# Designing a minibinder for a BolA family protein

A helix-borne tyrosine, able both to pack and to hydrogen-bond, marks the binding site on this target, a BolA family transcriptional regulator from Alphaproteobacteria. All structures and binding outcomes here are computed, not measured.

Target sequence: MNRDSRKERIEKTLQSFFSPKLLIVRDDSKKHEGHNQIGEHEKETHFYIQMRLNDHKTTNKVNLHRKVYSLLNSEFSSGLHALELDIKSI

Starting binder, 76 residues: QDFEIVEIDPSDDGYTRIILPNPIGTEPYVAFYIVVKNGEVVASFLEIIPNPTEEEIEERKEKLKERILERIKEDQ

That tyrosine is Y69. The binder's fourth strand lies against it and pairs with target L83 and L85. Each variant modifies the current lead, initially the starting binder, and is compared with it.

## The pairing strand and its surroundings

What do P21G and E47K do?

Prediction: Affinity decreases sharply, and no reliable complex forms. Binder P21 had grazed target R66, while E47 packed against target A82. A floppier loop or the reversed charge could be responsible.

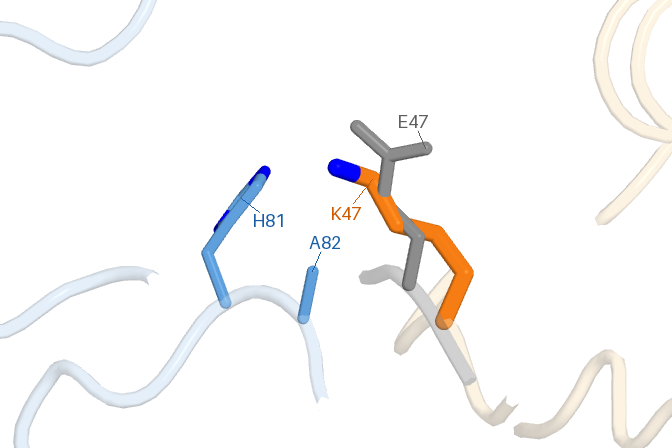
E47K near target H81 and A82, with the old side chain gray, the new one orange and target residues blue. Only one of the repeated predictions is pictured each time, with dashes for its possible hydrogen bonds; the discussion ignores those that don't recur across predictions.

How do S44T and E47D fare?

Prediction: This variant binds far better and becomes the current lead. Like serine, T44 hydrogen-bonds to target H65 and Y69 and pairs with L85, while D47 only brushes A82. Threonine keeps the hydroxyl and suits strands, which may help, but neither change is isolated.

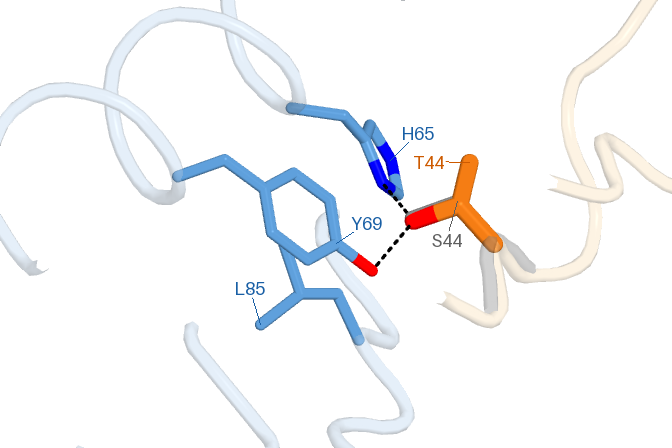
S44T with target H65, Y69 and L85.

What follows from A43M with K63E?

Prediction: Binding is computed to be much less favorable. Binder position 43 still just grazes target H65 and L85, and position 63 remains out of contact. Elsewhere, binder P23 and I34 lose their packing on target R66 and V62, for no evident reason.

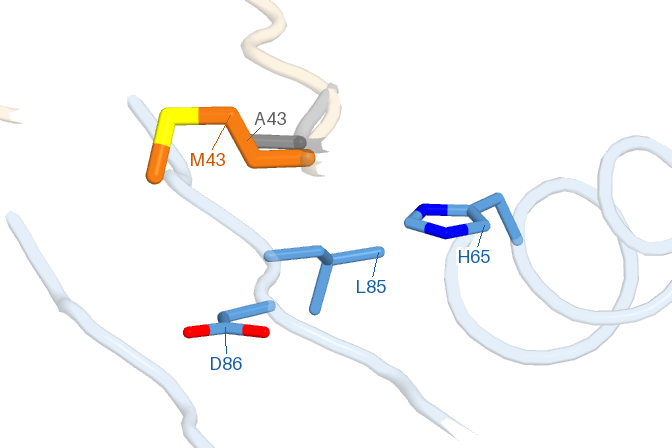
A43M with target H65, L85 and D86.

## Contacts along the target helix

How does the lead respond to D13L and D47E?

Prediction: Affinity decreases. L13 newly reaches target R66 and E47 packs on A82, but the pose shifts and binder P23 and I24 leave target Y69. The new contacts may not repay that loss.

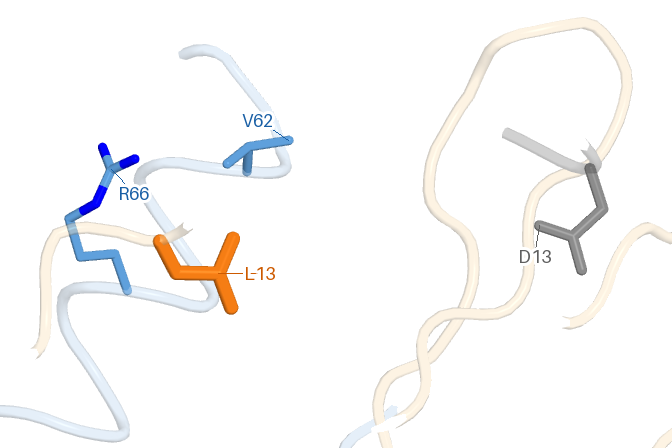
D13L near target V62 and R66, with the old binder overlaid on the new pose.

What about P21E with F32L?

Prediction: Affinity is essentially unchanged, so the lead stays. Binder position 21 makes no lasting contact either way, and L32 merely skims target Y69, where phenylalanine packed. In the shifted pose P23 and I24 also leave Y69, but T44 packs on it, perhaps compensating.

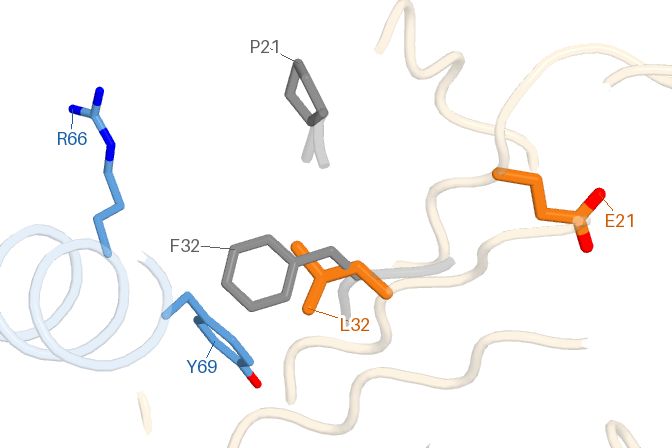
F32L and P21E with target R66 and Y69.

Where do V41A and A43N take the design?

Prediction: It is far less likely to bind, with no dependable pose. Binder V41 had packed on target K61 and H65, which alanine may be too short to cover. Asparagine also brings a larger, polar group to position 43, beside target L85.

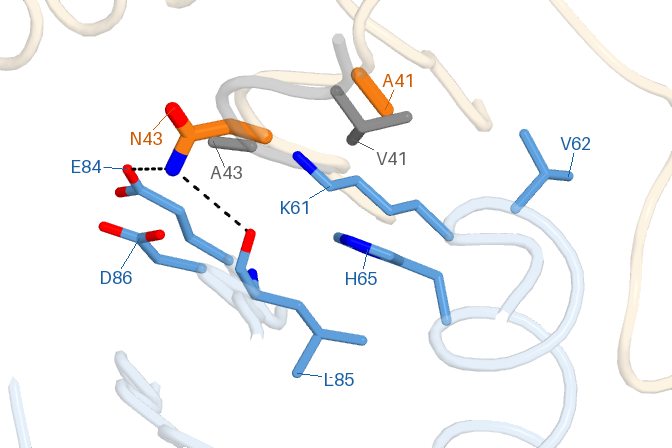
V41A and A43N with target K61, V62, H65, E84, L85 and D86.

What is the effect of I24L and F45L?

Prediction: The variant binds worse. L45 still packs on target E84, but the pose moves and L24 loses isoleucine's hold on Y69 and F76. Side-chain shape may matter here as well as hydrophobicity.

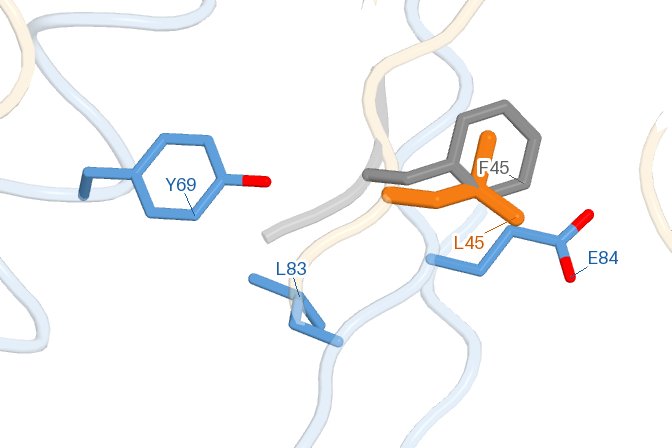
F45L with target Y69, L83 and E84.

How do Y15V and T44S compare with the lead?

Prediction: They make a much poorer binder. S44 keeps the hydrogen bonds and even adds contact with target Y69, while binder position 15 has no steady contact before or after. The result fits a preference for threonine, though Y15V could contribute.

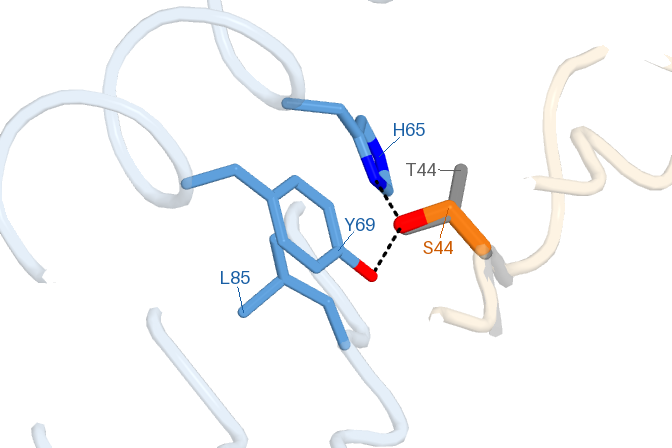
T44S with target H65, Y69 and L85.

## The aromatic patch and the charged strand

What happens with T44I and L46A?

Prediction: Affinity drops steeply, and no credible pose remains. Isoleucine lacks the hydroxyl suited to target H65 and Y69, and alanine removes most of the side chain that packed on Y69 and F76. Either could be costly.

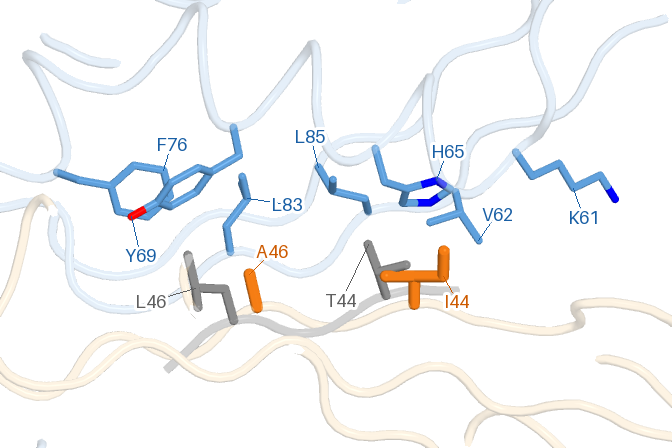
T44I and L46A with target K61, V62, H65, Y69, F76, L83 and L85.

What comes of I24F with R71L?

Prediction: Binding is far less likely, and the binder cannot be placed reliably. Phenylalanine may fit poorly where I24 met target Y69 and F76. Leucine cannot replace the salt bridges from binder R71 to target E84 and D86.

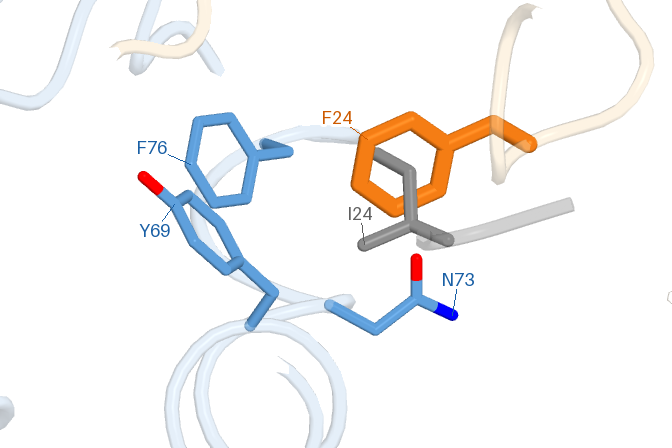
I24F with target Y69, N73 and F76.

How does V42E do alongside K63E?

Prediction: The pair is strongly unfavorable. V42 had brushed target L85 and D86, whereas E42 forms a salt bridge with K88. Binder E63 makes no steady contact. The pose shifts and packing on target V62 and R66 is lost, possibly outweighing the new bridge.

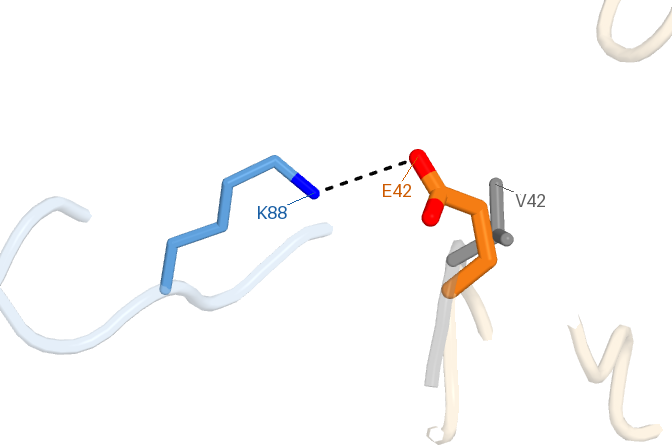
V42E with target K88.

What do I48V and R60Y bring?

Prediction: Affinity decreases greatly, leaving no trustworthy pose. Binder I48 had packed on target F76 and paired with the H81 backbone, while R60 only grazed H81. Valine may fall short of F76, though the tyrosine's effect cannot be separated.

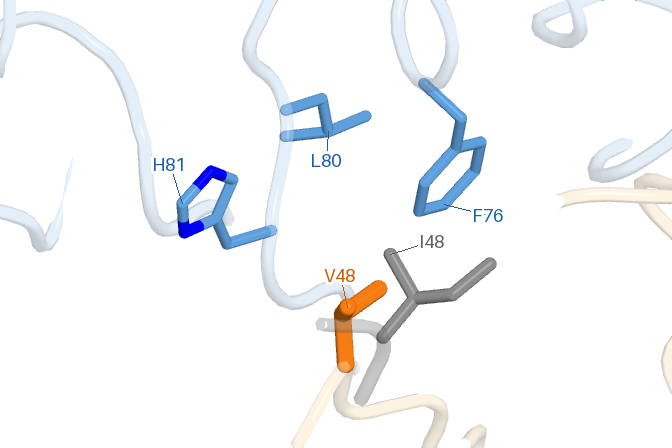
I48V with target F76, L80 and H81.

## The periphery and the strand's flank

What results from I8V and P50E?

Prediction: Affinity increases, and this variant becomes the current lead. Neither binder position touches the target steadily, before or after. Binder E40 regains a starting salt bridge with target K61, but the contacts do not show how these changes help.

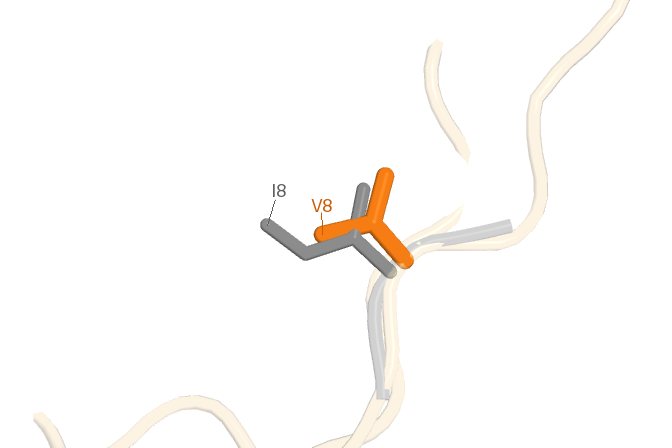
I8V, with no target residue close enough to draw.

How do F3Y and P21T perform?

Prediction: This is a poorer binder. F3 packed on target V62 and P21 grazed R66, and neither replacement keeps contact. Binder I24 also leaves target Y69 and F76. An added hydroxyl may suit V62 poorly, or the loop may need proline's stiffness here, although P21E was tolerated alongside F32L.

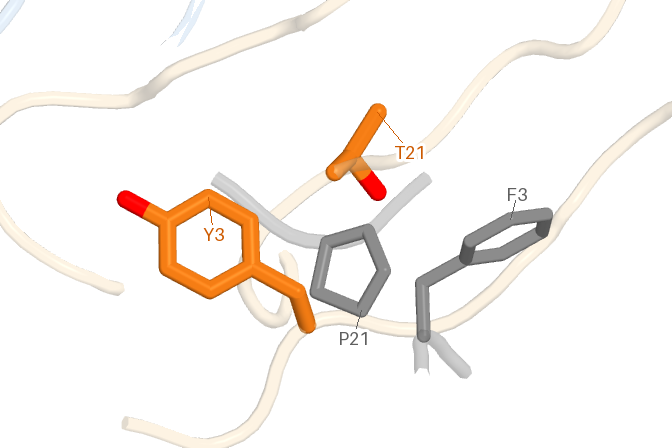
F3Y and P21T, with the old binder overlaid on the new pose and no target residue close enough to draw.

And L20A with F45M?

Prediction: The variant binds far worse. M45 keeps the packing on target E84, while A20 loses leucine's light touch on V62 and R66. Such small differences hardly explain the drop, so packing within the binder may be involved.

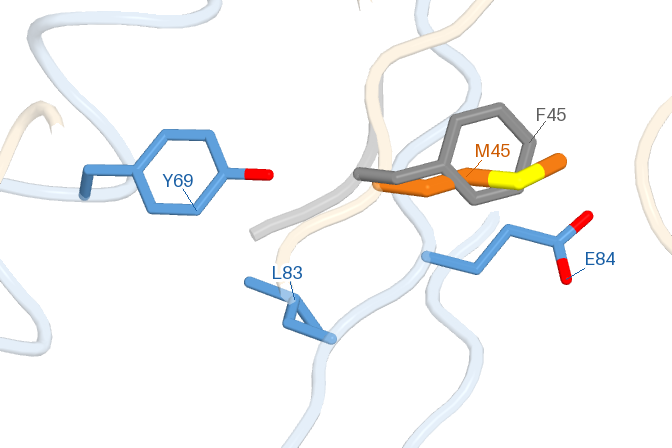
F45M with target Y69, L83 and E84.

What do A43M and K63E do on this lead?

Prediction: Binding is again much less favorable. M43 now packs on target D86, and E63 hydrogen-bonds to target H35. These contacts come in a shifted pose that takes binder P23 and I24 off Y69.

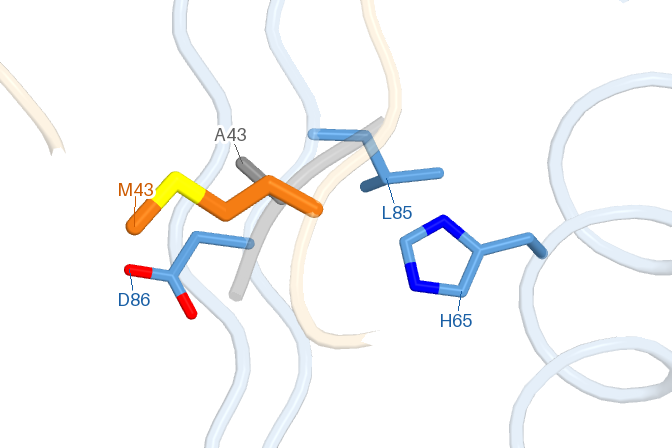
A43M with target H65, L85 and D86.

What if A43M comes with D13L?

Prediction: Affinity decreases. L13 packs on target R66 and M43 on D86, but the pose shifts, and binder I24 leaves Y69 and F76. Every variant enlarging A43 ranks lower, suggesting that a small residue fits best, though it is never changed alone.

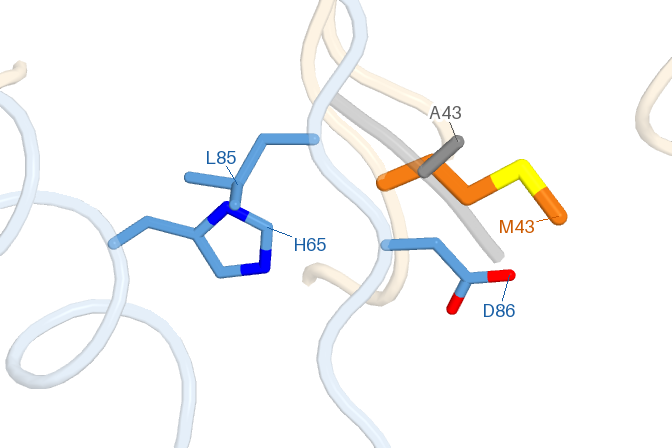
A43M with target H65, L85 and D86.

## The whole interface

The best design carries S44T, E47D, I8V and P50E. It is predicted to bind far better than the starting binder, with a confidently modelled interface.

Final sequence: QDFEIVEVDPSDDGYTRIILPNPIGTEPYVAFYIVVKNGEVVATFLDIIENPTEEEIEERKEKLKERILERIKEDQ

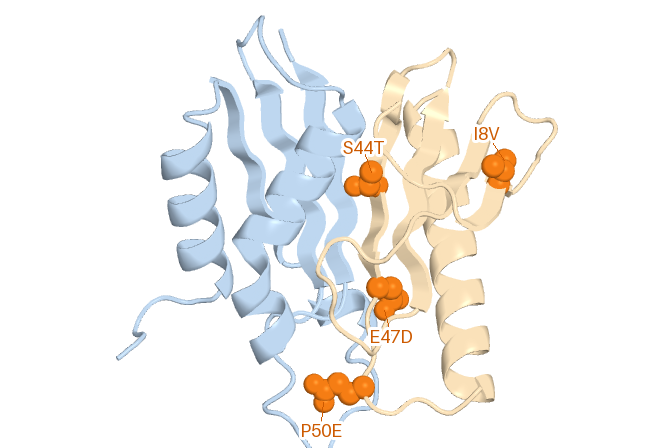
The final complex, with the target pale blue, the binder pale orange and side chains that differ from the start as orange spheres.

Because changes came in pairs, single-position preferences are inferences. The predictions favor a strand whose backbone pairs with target H81, L83 and L85, with threonine at binder position 44 offering a hydroxyl to target H65 and Y69. They favor hydrophobic binder residues I24, L46 and I48 over the patch formed by target Y69 and F76, and V41 against K61 and H65. Binder F3 and I34 cover target V62. Complementary charges line the edge, with binder E40 facing target K61, and binder R67 and R71 facing target E84, which R71 bridges along with D86.

The predictions argue against shrinking binder V41, L46 or I48, reshaping I24, enlarging A43, removing the hydroxyl at 44, or losing the charge at 71. They also disfavor K63E, present only in much poorer variants, and new peripheral contacts that come at the expense of packing on the target helix.